Designing a minibinder against a putative DsbA family dithiol-disulfide isomerase

A tryptophan lodged between two closely spaced cysteines is the most distinctive residue of this site on the target, a putative DsbA family dithiol-disulfide isomerase from Sphingomonadales. The site also takes in a β-strand and the loops and helices around it. The binder is a 79-residue, mostly helical miniprotein. All structures and outcomes here are computed by prediction, and none comes from an assay.

Target sequence: MAIAIDVVSDFVCPWCWIGKRHLDTFAAEADVERRWHPYLLHPDIPASGVDRAEFVRAKFGSDERARELGAGVTAAAKGVGLDIDYSRISRIPDTRDAHRLVRWAGGQGRADVVAEGLFRAYFNEGRDIGEAAVLADIGVAAGMDRAILEELLAGDADREVIDAQADRARSMGVSGVPTHIFANKVAVVGAQPVEALRQAAGLATS

Starting binder: MKEEFRRLVEAPPEDVLEEAQKFAERFLEDSELGLVPWVVPLKLYQEATRIVERFMRGENKEELAKELKEVLKKLEPYV

Predicted complex (target, then binder):
Amino acid sequence: MAIAIDVVSDFVCPWCWIGKRHLDTFAAEADVERRWHPYLLHPDIPASGVDRAEFVRAKFGSDERARELGAGVTAAAKGVGLDIDYSRISRIPDTRDAHRLVRWAGGQGRADVVAEGLFRAYFNEGRDIGEAAVLADIGVAAGMDRAILEELLAGDADREVIDAQADRARSMGVSGVPTHIFANKVAVVGAQPVEALRQAAGLATS
Amino acid sequence: MKEEFRRLVEAPPEDVLEEAQKFAERFLEDSELGLVPWVVPLKLYQEATRIVERFMRGENKEELAKELKEVLKKLEPYV
Repeated sequence: MAIAIDVVSDFVCPWCWIGKRHLDTFAAEADVERRWHPYLLHPDIPASGVDRAEFVRAKFGSDERARELGAGVTAAAKGVGLDIDYSRISRIPDTRDAHRLVRWAGGQGRADVVAEGLFRAYFNEGRDIGEAAVLADIGVAAGMDRAILEELLAGDADREVIDAQADRARSMGVSGVPTHIFANKVAVVGAQPVEALRQAAGLATS
Repeated sequence: MKEEFRRLVEAPPEDVLEEAQKFAERFLEDSELGLVPWVVPLKLYQEATRIVERFMRGENKEELAKELKEVLKKLEPYV
């Protein structure tokens, strides 16, 4: 039987991308079913997003502290073959529509491919994943229909569902991302190595 | 690895809630992994998180600290 893994994640979280790489590695050796669960790392970001440099300065107080944190995560990502390039990133987007895209992709069995495309578009390519045109490009690259995506993104389909799922994660006591929940029994908190995912699978199925 | 969690487990009752809040705030703000246990029973993780949230809302500190210390003891074998 496939192990159900709920992935509590957000696409502006660099540790979520690293955690996905570890989960991808584990999924190559185990029969897993991934279920993406929206989390909003920055729930107060307006729909148009904000300037990243201003956001970082306001949040951390100094460019040196922000650079130090960014260097650490970039090194960790490189250690697992991921290329994060903060020099290309100028915006912090509202990620609600990115989560809508993953939900629609899930209906076609494409959620994991779209999630990878979202992380890469943002962290490696510096594209604004709050923009409908960028989201449509990511969905099309994953095999989804452009005309349908453009219509869905222009409308309000599933906005309330995404908000409710993000609120549910916080109200159920998941306080951060990434969090991987195995069989609704065992939580792997943070971007843990594959050994931790194996341990979680063992505990969840015993 | 789990040095920050060990500090939580060893924190005296008067400090444990503020230290747990610092964990939660770091994890949320920076997308950095707070050093909580790698692999834990979901129910215990949820209990700890909810205790910290109740503290942030201003509930009784002394009672919450006792509750948190009990949950942390149950979490310790998983670190």

In the starting model, the backbones of binder W38, V40 and L42 hydrogen-bond to those of target V189, A187 and K185, pairing with the target's strand. Binder Y45, Q46, T49 and R50, on the third helix, line the target's stretch from M172 to S175. Each step edits the best design so far and is compared with it.

Step 1 introduces F27→V, L28→F and V39→K, and what we see is far looser predicted binding. Binder F27 originally rests on target G176 and G190, binder L28 grazes target S175 and G176, and binder V39 sits against target A196, Q199 and A200. The variant cannot be placed reliably. Losing a ring or bringing a charge to an alanine-rich surface could be responsible, but the edits are not separated.

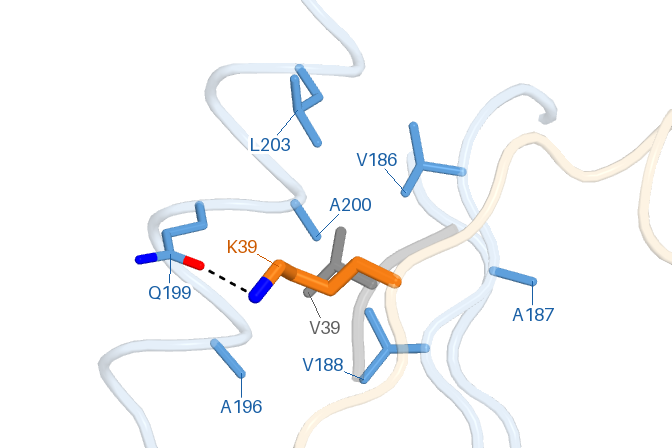
Binder V39→K is shown near target A196, Q199 and A200, with the old side chain gray, the new one orange and target residues blue. Here and below, any dashes link polar atoms that lie close in one sampled model; the description keeps to bonds found in a majority of the models.

In step 2, L28→T with D30→V appears neutral for predicted binding, and the starting design stays. Binder T28 still grazes target S175 and G176, and now L41 too, while position 30 trades a faint contact with target L69 for one with W15. Both positions, on the second helix, seem too lightly engaged for these edits to matter.

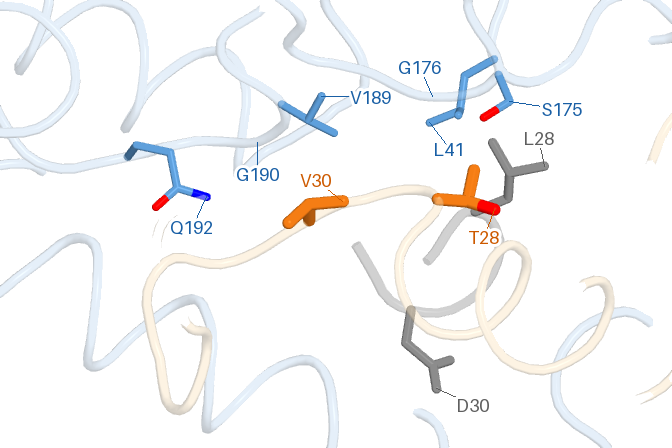
Binder L28→T and D30→V are shown near target L41, S175 and G176, with the old binder laid onto the new pose.

Step 3 sets the L42→P variant against the best design so far, and the variant is predicted to bind far more weakly. Binder L42 nestles against target I181, N184 and K185 and shares a backbone hydrogen bond with K185. Proline has no amide hydrogen to donate and less reach than leucine, which may be why no dependable pose emerges.

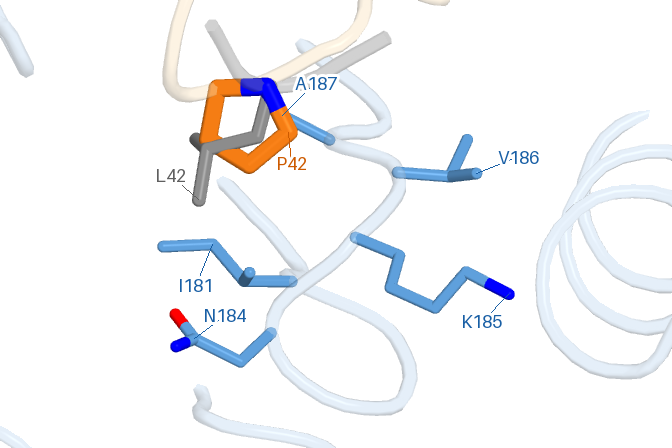
Binder L42→P is shown beside target I181, N184 and K185.

The D30→E, L33→V and P41→L form of the binder, in step 4, is predicted to grip the target far less tightly. The original contacts are all faint: binder D30 with target L69, binder L33 with target W15, V189, A191 and Q192, and binder P41 with target K185. The variant's placement is uncertain, and such light contacts do not explain so large a loss.

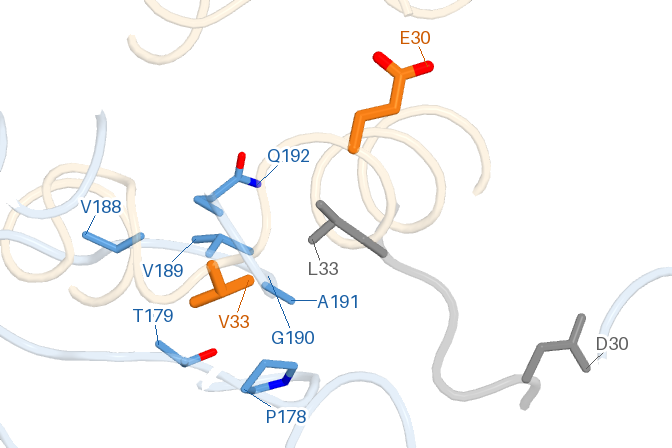
Binder L33→V and D30→E are shown near target V189, A191 and Q192, with the variant laid onto the earlier pose.

As a result of V39→I and V40→E in step 5, much predicted affinity is lost. Binder V39 leans on the target helix around A200, and binder V40 pairs with the backbone of target A187. The variant has no trustworthy pose. Glutamate is charged and favors strands less than valine does, so it may upset the pairing, though the larger isoleucine could also contribute.

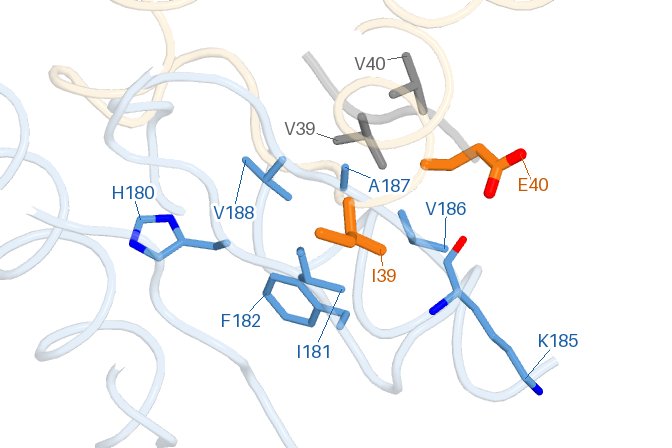
Binder V39→I and V40→E are shown near target V186, A187 and V188, with the variant laid onto the earlier pose.

In step 6, Y45→A in the binder weakens predicted binding. The tyrosine lies across target V174 and V189 and hydrogen-bonds to the backbone of target S175, linking loop and strand. A methyl group presumably cannot span that gap, and the variant is not docked with any certainty.

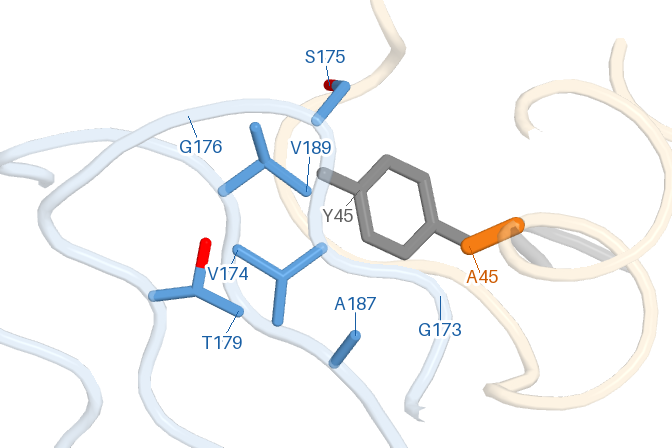
Binder Y45→A is shown among target V174, S175 and V189.

If we introduce L28→E, W38→F and L42→W in step 7, predicted binding holds steady. Binder E28 gains a hydrogen bond to target Y39 and a salt bridge to target R170. Binder F38 keeps the backbone bond to target V189 and rests against it. Binder W42 spreads onto target M172, V174, V186 and A187 and hydrogen-bonds to N184, while binder Y45 loses target V174. Gains and costs may cancel, and the starting design stays.

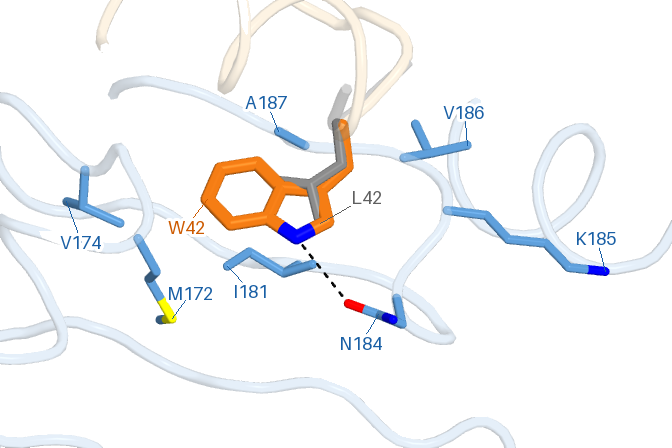
Binder L42→W is shown with target M172, V174, I181 and N184.

In step 8, the combination of P37→K, L42→F and E76→Q appears to boost predicted binding greatly, and all three edits are carried forward. Where P37 has no lasting contact, binder K37 hydrogen-bonds to the backbone of target A191 and lies along Q192. Binder F42 keeps the leucine's contacts and adds target M172, V186 and A187, a nonpolar surface that plausibly suits a ring. Position 76 has no lasting contact in either form.

The pose also shifts. Binder E32 meets target L41, and binder L33 and W38 gain backbone hydrogen bonds to target W15 and Q192, respectively. Binder F27 leaves target G190, and binder V39 leaves target A196 and Q199. No single edit can be given the credit.

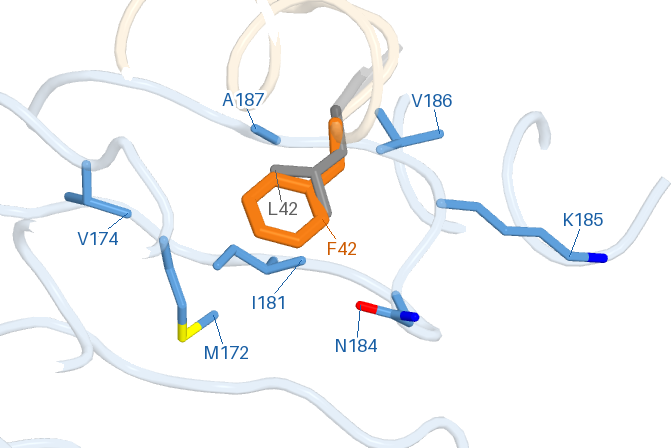
Binder L42→F is shown with target M172, I181, V186 and A187.

Step 9 compares the K43→D variant with the best design so far: the variant is predicted to bind tighter, and the edit is kept. Neither side chain holds a contact with the target, and neighboring binder F42 loses target M172, so the contacts do not explain the gain. One possibility is that aspartate suits the start of the third helix, where the helix dipole favors negative charge.

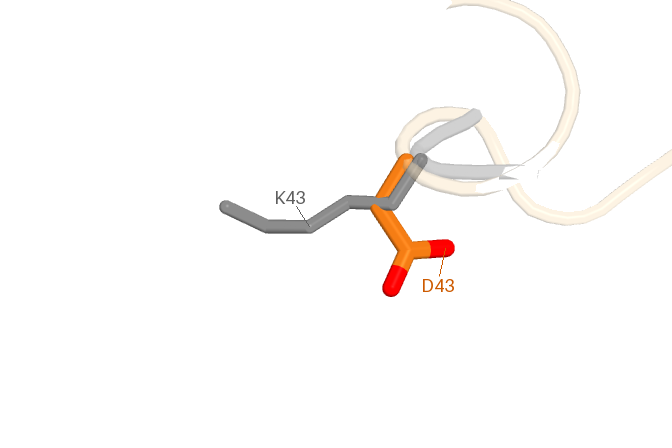
Binder K43→D is shown with no target residue close enough to draw.

The L28→M form, in step 10, is predicted to grip the target less tightly. In the current pose, binder L28 only brushes target Y39, R168 and G176, whereas methionine settles against target S175. A flexible, nonpolar chain may gain little from a small polar serine, though the contacts give no clear cause for the loss.

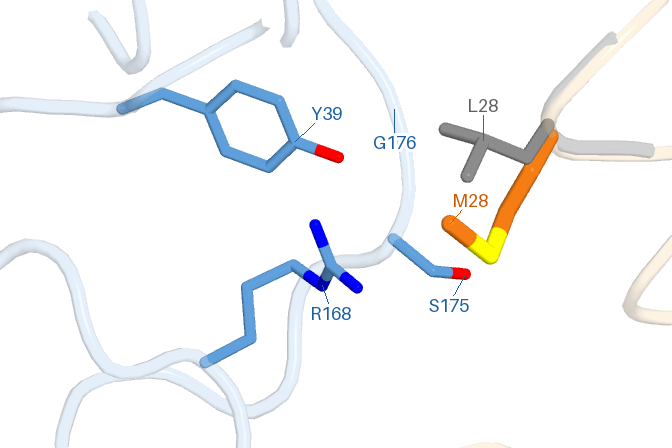
Binder L28→M is shown near target Y39, R168, S175 and G176.

As a result of E67→Q in step 11, predicted affinity is neither gained nor lost, and the edit is not kept. This position on the binder's fourth helix has no lasting target contact before or after, which fits the indifference to losing its charge.

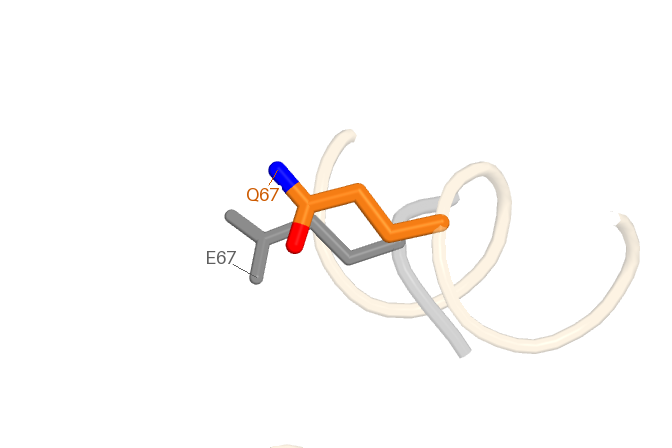
Binder E67→Q is shown with no target residue in drawing range.

In step 12, K2→E together with E67→Q strengthens predicted binding, and both are carried forward. Neither position engages the target. Elsewhere, binder E29 gains a salt bridge to target R65, and binder S31 moves its hydrogen bond from the backbone of target V177 to S175, resting against that serine. Binder F27 and E32 lose target V189 and L41, respectively. Since E67→Q alone is neutral, K2→E on the first helix seems to matter, by itself or in combination, perhaps through the binder's overall charge.

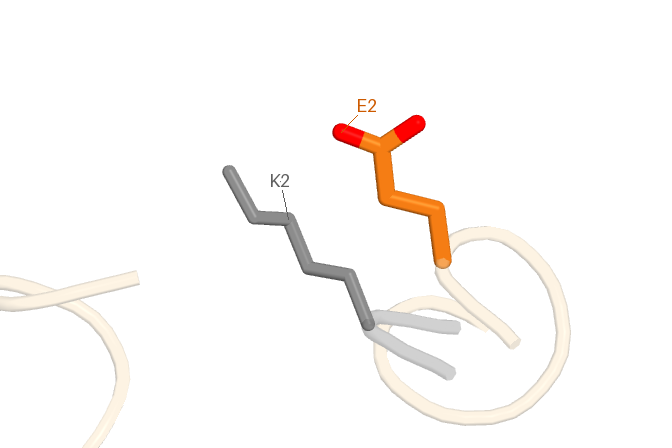
Binder K2→E is shown with no target residue near enough to include.

If we introduce L35→V, Q46→D and T49→S in step 13, we see far looser predicted binding. Binder L35 rests on target W15, a contact the shorter valine loses. Binder D46 touches target M172 but lacks the glutamine's hydrogen bond to its backbone. Binder S49 keeps the bond to target G173 but loses S175. The contact changes of step 12 also reverse. Each edit trims a side chain, so lost reach is a plausible cause, though the blame cannot be divided.

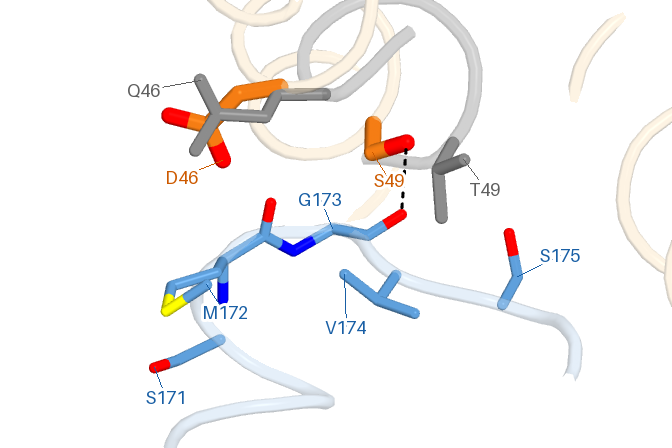
Binder T49→S and Q46→D are shown along target M172, G173 and S175.

In step 14, G34→F with Y45→L appears to compromise predicted binding severely. Binder G34 skims target W15 and V177, while phenylalanine there finds no stable partner. Binder Y45 covers target V174, A187 and V189 and hydrogen-bonds to S175, whereas leucine meets only target G173. Binder E29 and S31 lose target R65 and S175, and new contacts from binder F27 and E32 apparently do not compensate. Both the missing tyrosine and a loop deprived of glycine's flexibility could contribute.

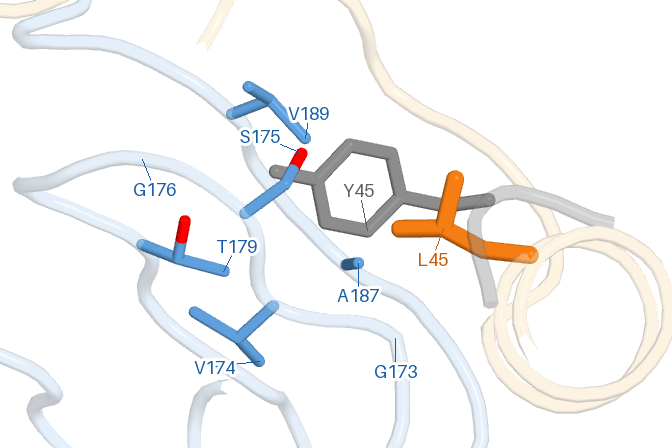
Binder Y45→L is shown among target G173, V174, S175 and V189.

Step 15 sets the L33→V and V39→E variant against the best design so far, and it is predicted to bind far more weakly. Binder V33 keeps the backbone bond to target W15 and the contact with F60, but no longer reaches target L69. Binder E39 adds target A196 and Q199 and a hydrogen bond to the backbone of A200. Reduced nonpolar packing, the cost of partly burying a charge, or both may outweigh those additions.

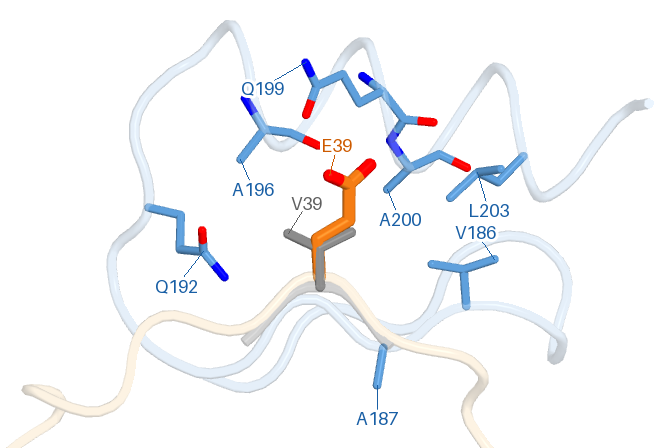
Binder V39→E is shown beside target A196, Q199 and A200.

The K37→R and V40→I form, in step 16, is predicted to grip the target about as tightly, and is not adopted. Binder R37 preserves the lysine's contacts with target A191 and Q192 and adds G190. Binder I40 still pairs with the backbone of target A187. Each edit conserves the side chain's character, long and basic or β-branched, which probably explains the tolerance.

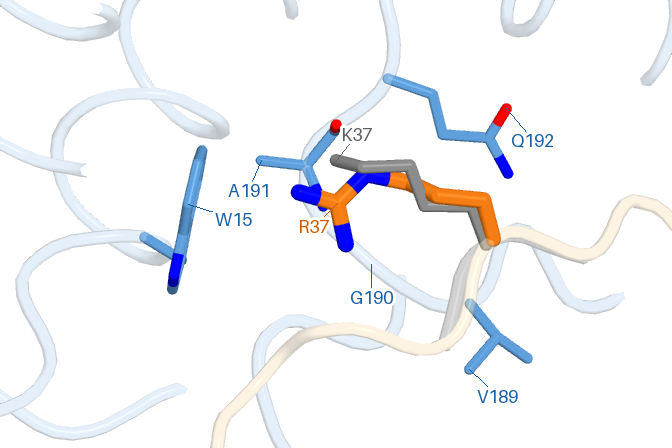
Binder K37→R is shown next to target G190, A191 and Q192.

As a result of Y45→F in step 17, predicted affinity is lost. The ring stays on target V189 but gives up V174, A187 and the hydrogen bonding to S175. Binder E29 and S31 again lose target R65 and S175, although binder F27, L28 and F42 pick up contacts. Only a hydroxyl is removed, which suggests that this group helps seat the ring against the target loop.

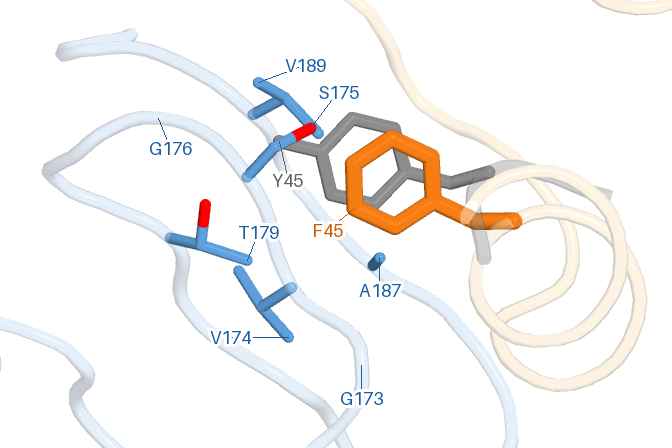
Binder Y45→F is shown among target V174, S175, A187 and V189.

In step 18, combining G34→A, Y45→F and E53→D in the binder greatly weakens predicted binding. Binder F45 touches target V174 and V189 but makes no bond to S175. Binder A34 grazes target W15 and no longer V177, and position 53 shifts its faint contact from target R170 to R168 and A169. Binder D30 gains a salt bridge to target K59, while binder E29 and S31 lose the same partners as before. The drop exceeds that of Y45→F alone, so G34→A, E53→D or both probably add a cost.

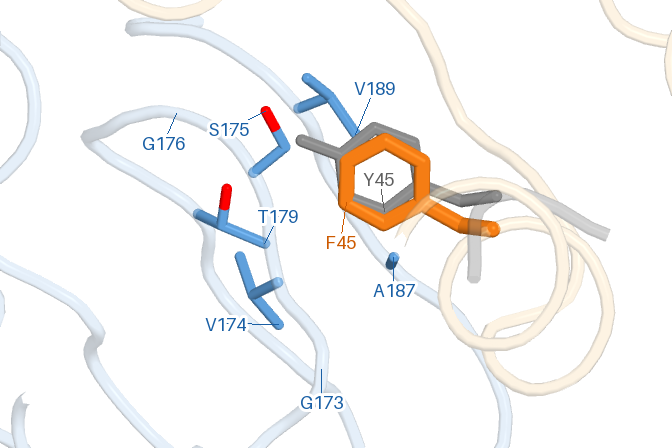
Binder Y45→F is shown with target G173, V174, S175 and V189.

The best design overall is the one from step 12, carrying K2→E, P37→K, L42→F, K43→D, E67→Q and E76→Q. It is predicted to bind far better than the start, and its interface is modelled with confidence.

Final binder: MEEEFRRLVEAPPEDVLEEAQKFAERFLEDSELGLVKWVVPFDLYQEATRIVERFMRGENKEELAKQLKEVLKKLQPYV

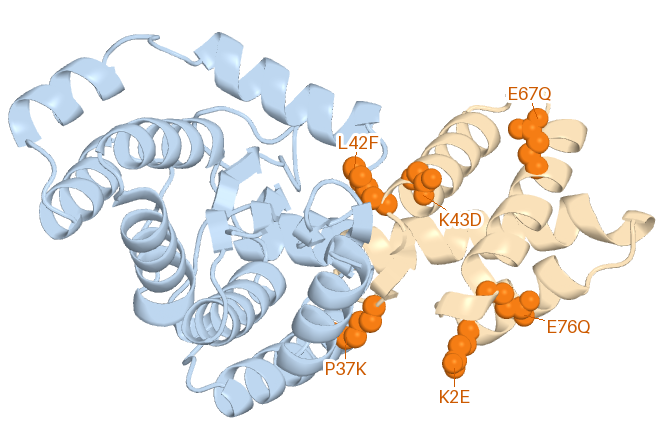
The whole final complex is shown with the target pale blue, the binder pale orange and the side chains that differ from the start as orange spheres.

Against this target, the predictions favor backbone pairing from binder positions 38, 40 and 42 to target V189, A187 and K185. Along that stretch they favor valine at 39, a β-branched nonpolar residue at 40, and a large nonpolar residue at 42 against target I181. Phenylalanine at 42 and lysine at 37, which reaches target A191 and Q192, both belong to the largest gain, though neither is tested alone. Arginine also appears acceptable at 37.

The clearest side-chain preference is for tyrosine at binder 45, with its ring on target V174, A187 and V189 and its hydroxyl toward S175. Binder Q46, T49 and R50 supply hydrogen bonds to the target backbone from S171 to G173. The favored design also keeps leucines at 33 and 35, around a glycine at 34, to reach target F60, L69 and W15, and has glutamates at 29 and 32 facing target R65 and K59. Acidic residues at binder 2 and 43 are favored despite making no direct contact.

The predictions argue against proline at 42 and against replacing Y45, even with phenylalanine. Less certainly, because these edits come in groups, they argue against charges at 39 or 40, any side chain at 34, and shorter residues at 27, 33, 35, 46 or 49.